# Residue replacements in a minibinder against a carbohydrate-binding family 9-like protein

The target was a carbohydrate-binding family 9-like protein from Oscillospiraceae.

Target sequence: MKITAVLQDSMPAFDMLPAVYPTDFPQEKGSFKPFMHTRLAAVAGVGLYVNHAVFENPDLIPIQRDEGDIFQNCCASFSLDPFPQASRYYINVTCDIYGGFLATLCDGAEIVDDLTREICADFTPLTQGGYNEIGVYWGCTFLLSERLFERLYGAHQLDETTVMKGNLYICCQNPKMAHFGTVSPVEERENPSVYRTDGFCDIEFLRL

Starting binder sequence: MKYLIEVIAKGSKSFVLVDGASPFFKQEEDAKEFVKFAKDNDYDKVLVYRSDDSDDIDDAELFIEADFKNGKYIIND

All structures and binding outcomes described here were computed, and none was measured.

## Phe24→Trp and Glu29→Met

This mutant ranked worse than the starting design, which served as the baseline. Binder Phe24, in a loop, had rested against target Phe35, His37, Ala53 and Tyr137, and Glu29, in the first helix, against target Tyr21. The mutant could not be placed reliably on the target. Tryptophan may have been too bulky for this aromatic patch, but neither replacement was tested alone.

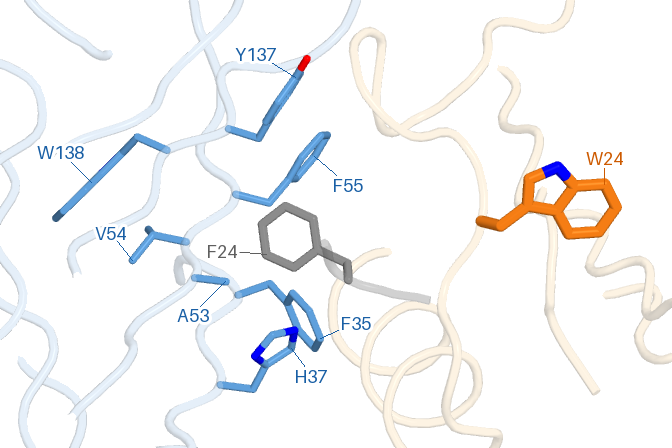
Phe24→Trp overlaid on the baseline pose near target Phe35, His37 and Tyr137, with the old side chain gray, the new one orange and target residues blue. These views use one predicted model apiece and draw its polar contacts as dashes; a bond that most other predictions lack is treated as absent in the text.

## Phe24→Leu and Lys26→Glu

The pair ranked worse, and its binding mode was uncertain. Binder loop residue Lys26 had formed a salt bridge with target Asp15, which glutamate would be expected to repel. The binder also lost its ring at position 24, so the cause remained ambiguous.

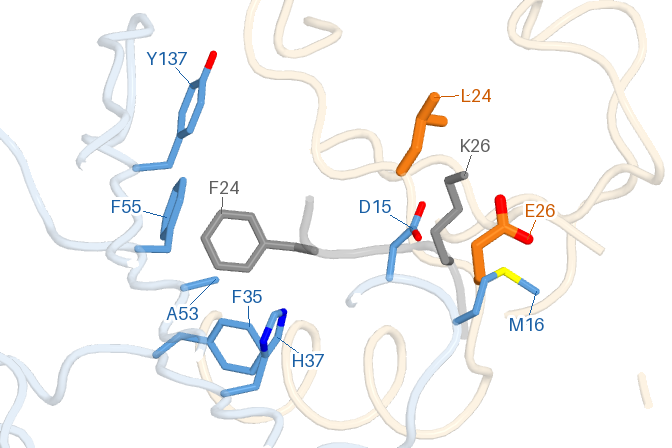
Phe24→Leu and Lys26→Glu overlaid on the baseline pose, with target Asp15, Phe35 and Tyr137.

## Pro23→Arg and Tyr43→His

These loop replacements also ranked worse. Binder Pro23 had only grazed target Arg39 and Tyr137, while Tyr43 lay against target Phe55. No dependable complex was predicted. Arginine may have been repelled by target Arg39, or the smaller, more polar histidine may have covered target Phe55 poorly.

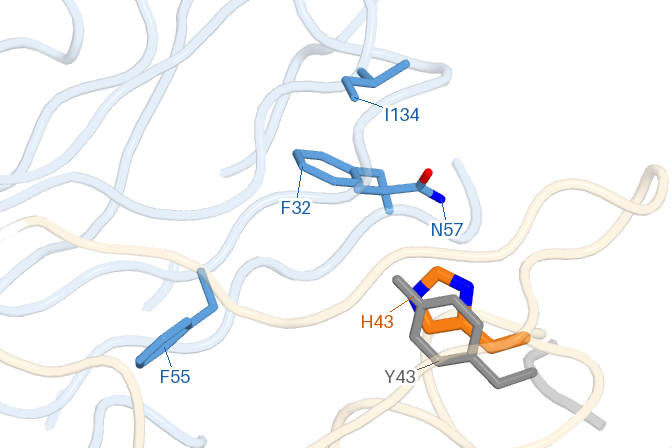
Tyr43→His beside target Phe32, Phe55 and Ile134.

## Ala21→Leu and Phe37→Trp

The ranking was essentially unchanged, and neither replacement was kept. Binder Leu21 reached from its loop to target Tyr137, where alanine had made no lasting contact. In the helix, Trp37 retained phenylalanine's packing with target Phe32, Lys33, Pro34, Phe35 and Phe55, adding hydrogen bonds to the target backbone at Lys33 and Pro34. Binder Val16 gained packing with target Ile134, while binder Asn41 lost it with target Phe32. The added contacts thus brought no net advantage.

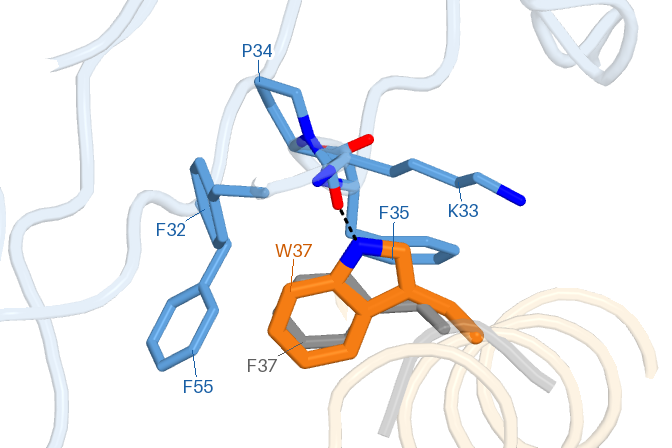
Phe37→Trp among target Phe32, Lys33, Pro34, Phe35 and Phe55.

## Glu33→Asn

This single replacement ranked worse. In the binder helix, Glu33 had lain against target Tyr21 and Phe35, and the mutant had no well-defined placement. Asparagine is shorter and less suited to helices, so it may have fallen short of the rings or unsettled the helix.

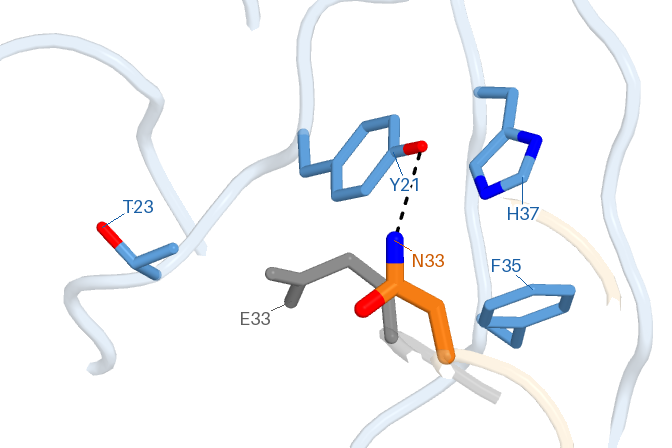
Glu33→Asn near target Tyr21, Thr23 and Phe35.

## Phe37→Leu and Asn41→Ala

Together these ranked worse than the baseline. Binder Phe37 had covered the target from Phe32 to Phe35, as well as Phe55. Loop residue Asn41 had touched target Phe32 and Lys33, hydrogen bonding to the latter's backbone. The model settled on no convincing complex, plausibly because smaller side chains buried less of this largely hydrophobic surface.

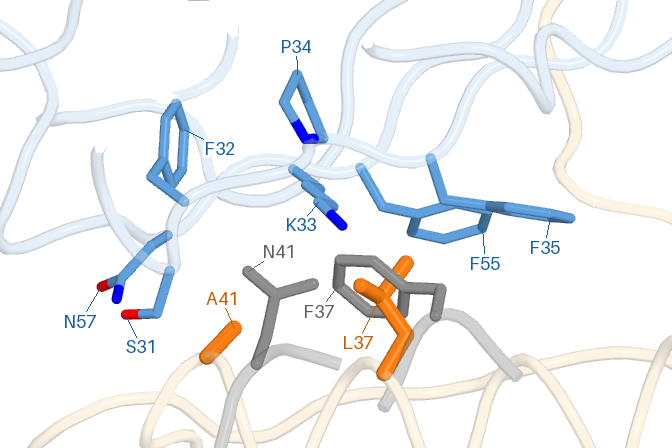
Phe37→Leu and Asn41→Ala with target Phe32, Lys33, Phe35 and Phe55.

## Asp30→Glu

The mutant ranked worse and could not be positioned with confidence. Binder Asp30, in the helix, had formed a salt bridge with target Arg39 and hydrogen bonds to target Tyr21 through both backbone and side chain. Glutamate kept the charge but added a methylene group, suggesting that this polar network depended on side-chain length.

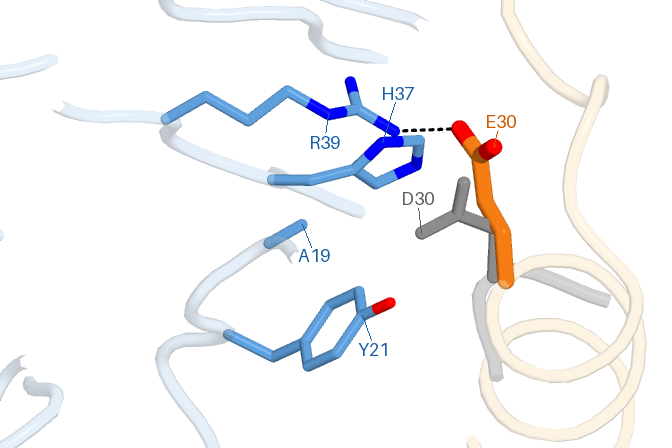
Asp30→Glu beside target Tyr21, His37 and Arg39.

## Phe24→Tyr and Phe34→Ile

A worse ranking followed, without a reliable bound structure. Both binder phenylalanines had met target Phe35, and Phe34, in the helix, also met target Phe55. The tyrosine hydroxyl may have been costly to bury, or branched isoleucine may have fitted the target's rings less well than a flat side chain.

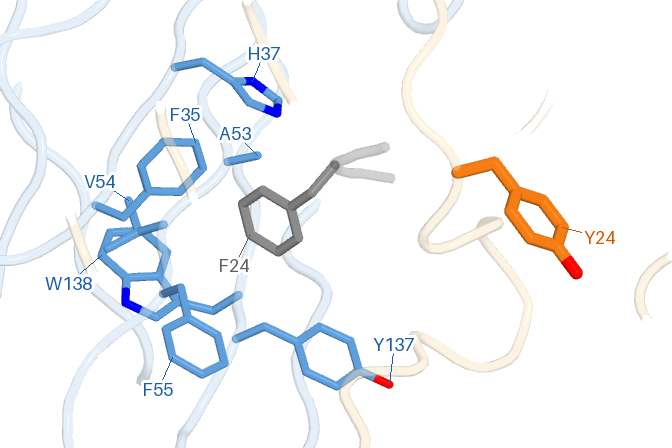
Phe24→Tyr overlaid on the baseline pose, with target Phe35, His37, Ala53 and Tyr137.

## Gln27→Asn and Asp30→Asn

This mutant likewise ranked worse, and its orientation was unresolved. Binder loop residue Gln27 had hydrogen bonded to the target backbone at Asp15 and Leu17, which a shorter amide might not reach. Binder Asn30 preserved aspartate's size but lacked the charge to pair with target Arg39. Either change could have been responsible.

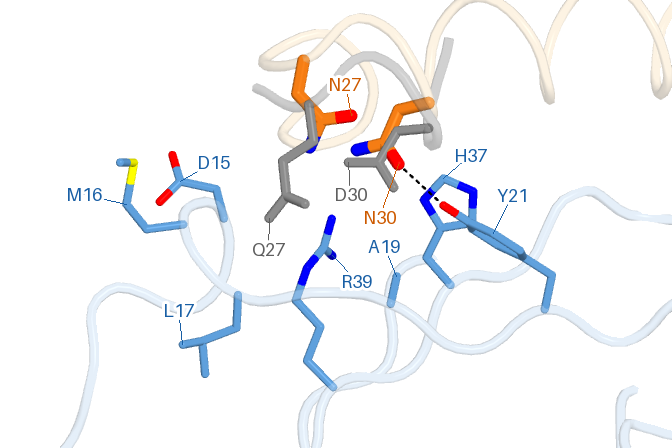
Gln27→Asn and Asp30→Asn near target Asp15, Leu17, Tyr21 and Arg39.

## Pro23→Ile and Glu33→Met

The mutant ranked better and became the baseline. Binder Ile23 settled against target Tyr137, which proline had only brushed. Binder Met33 kept the contact with target Tyr21, though not with Phe35. Nonpolar side chains probably suited these aromatic surfaces, but the two contributions could not be separated.

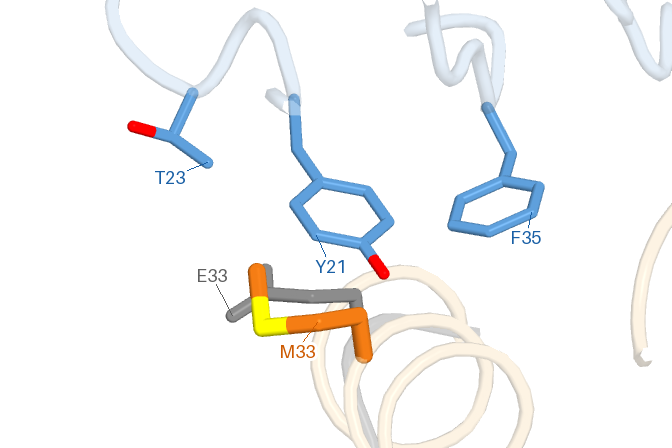
Glu33→Met with target Tyr21, Thr23 and Phe35.

## Val16→Thr

Threonine ranked better and was carried forward. Binder Val16, in a loop, had made marginal contact with target Ile134, and Thr16 had no consistent target partner. The contacts therefore did not explain the gain.

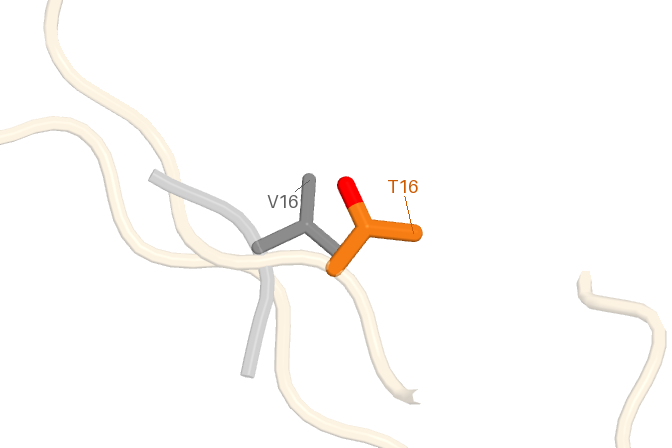
Val16→Thr, with no target residue near enough to be drawn.

## Phe24→Leu and Asn41→Trp

This combination ranked far better, and both replacements joined the baseline. By this stage binder Phe24 no longer made steady contact with the target. Leu24 nestled against target Phe35, Val54, Phe55 and Tyr137, and its backbone hydrogen bonded to target His37. Binder Trp41 preserved the hydrogen bond to the target Lys33 backbone while covering target Phe32, Pro34, Phe35 and Phe55. An indole offers both a hydrogen-bond donor and a broad nonpolar face, which may have suited this patch.

Elsewhere, binder Thr16 hydrogen bonded to target Glu133, the binder Leu17 backbone to target Asn132, and binder Val18 met target Phe55. Binder Phe37 gave up target Phe32 and Phe55. Neither replacement could be credited alone. Leu24 had earlier ranked worse alongside Lys26→Glu, a difference that may reflect the accompanying replacement or the altered baseline.

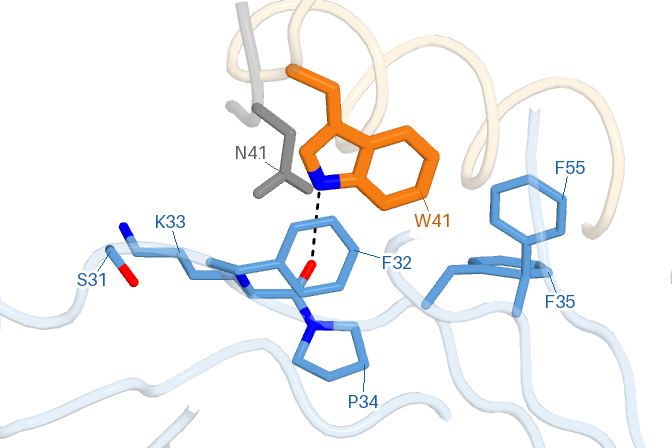
Asn41→Trp among target Phe32, Lys33, Pro34, Phe35 and Phe55.

## Asp19→Val and Gly20→Leu

The mutant ranked far worse, and the binder shifted on the target. In the binder loop, Val19 lost aspartate's packing with target Tyr137, and Leu20 only skimmed target Ile134, much as glycine had skimmed Tyr137. The hydrogen bonds to target Glu133 and Asn132 disappeared. New packing of binder Ile23 with target Phe55, and of binder Phe25 with target Phe35 and Phe55, did not compensate. The loop may have needed glycine's flexibility or aspartate's tendency to form turns.

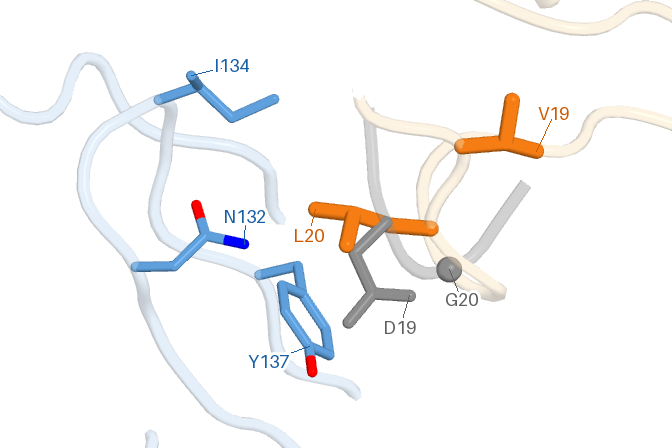
Asp19→Val and Gly20→Leu near target Asn132, Ile134 and Tyr137, with the baseline binder overlaid on the mutant pose.

## Glu29→Met and Asp30→Glu

These helix replacements ranked far worse. Binder Met29 scarcely reached target Tyr21, against which glutamate had packed. Binder Glu30 retained the salt bridge to target Arg39 and packing with target His37, but lost its hydrogen bonds and packing with Tyr21. Binder Ile23 also lost target Gln128, and binder Lys26 lost target Phe14 and His37, although binder Phe25 gained target Phe35. Because Asp30→Glu had ranked worse alone, it probably contributed here.

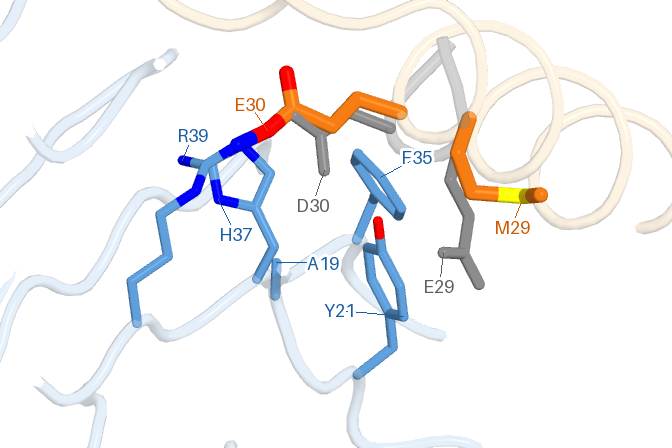
Glu29→Met and Asp30→Glu beside target Tyr21, His37 and Arg39.

## Asp30→Lys

Lysine ranked far worse, leaving no credible bound arrangement. Binder Asp30 had engaged target Tyr21, His37 and Arg39. A long, positive side chain would be expected to repel the arginine and disrupt the hydrogen bonding to the tyrosine.

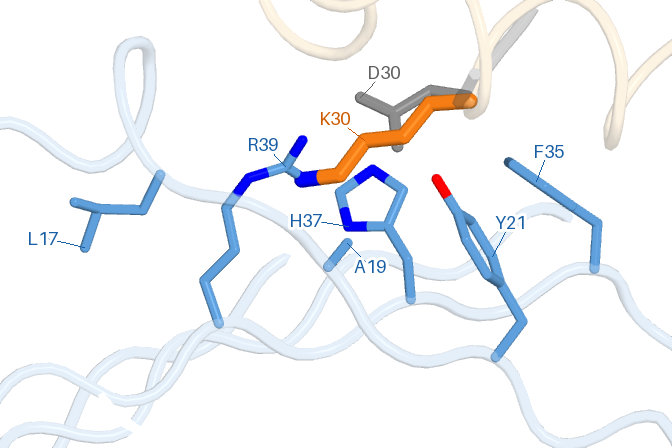
Asp30→Lys overlaid on the baseline pose, with target Tyr21, His37 and Arg39.

## Final design and the target's preferences

The best design carried Val16→Thr, Pro23→Ile, Phe24→Leu, Glu33→Met and Asn41→Trp. It ranked far better than the start, and its interface was confidently predicted.

Final binder sequence: MKYLIEVIAKGSKSFTLVDGASILFKQEEDAKMFVKFAKDWDYDKVLVYRSDDSDDIDDAELFIEADFKNGKYIIND

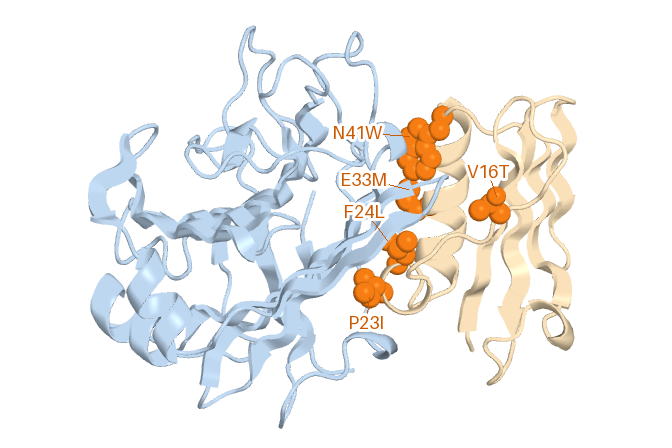
The final complex, with the target pale blue, the binder pale orange and side chains that differ from the start as orange spheres.

The predictions favored hydrophobic cover for the target surface around Phe32, Phe35, Phe55 and Tyr137. The binder supplied this with aliphatic Val18, Ile23 and Leu24 and aromatic Phe34, Phe37 and Trp41, and tryptophan appeared tolerated at position 37. Binder Met33 provided a long nonpolar chain that in the final complex reached target Tyr21, Thr23 and Phe35.

Among polar contacts, the clearest preference was for a short acid at binder position 30, facing target Tyr21 and Arg39. The favored design also kept a positive Lys26 and a hydrogen-bonding Gln27 opposite target Asp15, and a loop presenting Thr16 and the Leu17 backbone to target Glu133 and Asn132.

The predictions disfavored lengthening binder Asp30, reversing its charge, or placing asparagine at position 33. Less certainly, since the evidence came from paired replacements, they disfavored a neutral residue at binder position 30, an acid at 26, arginine at 23, larger aromatics at 24, smaller side chains at 27, 34, 37, 41 and 43, and hydrophobic replacements for Asp19 and Gly20.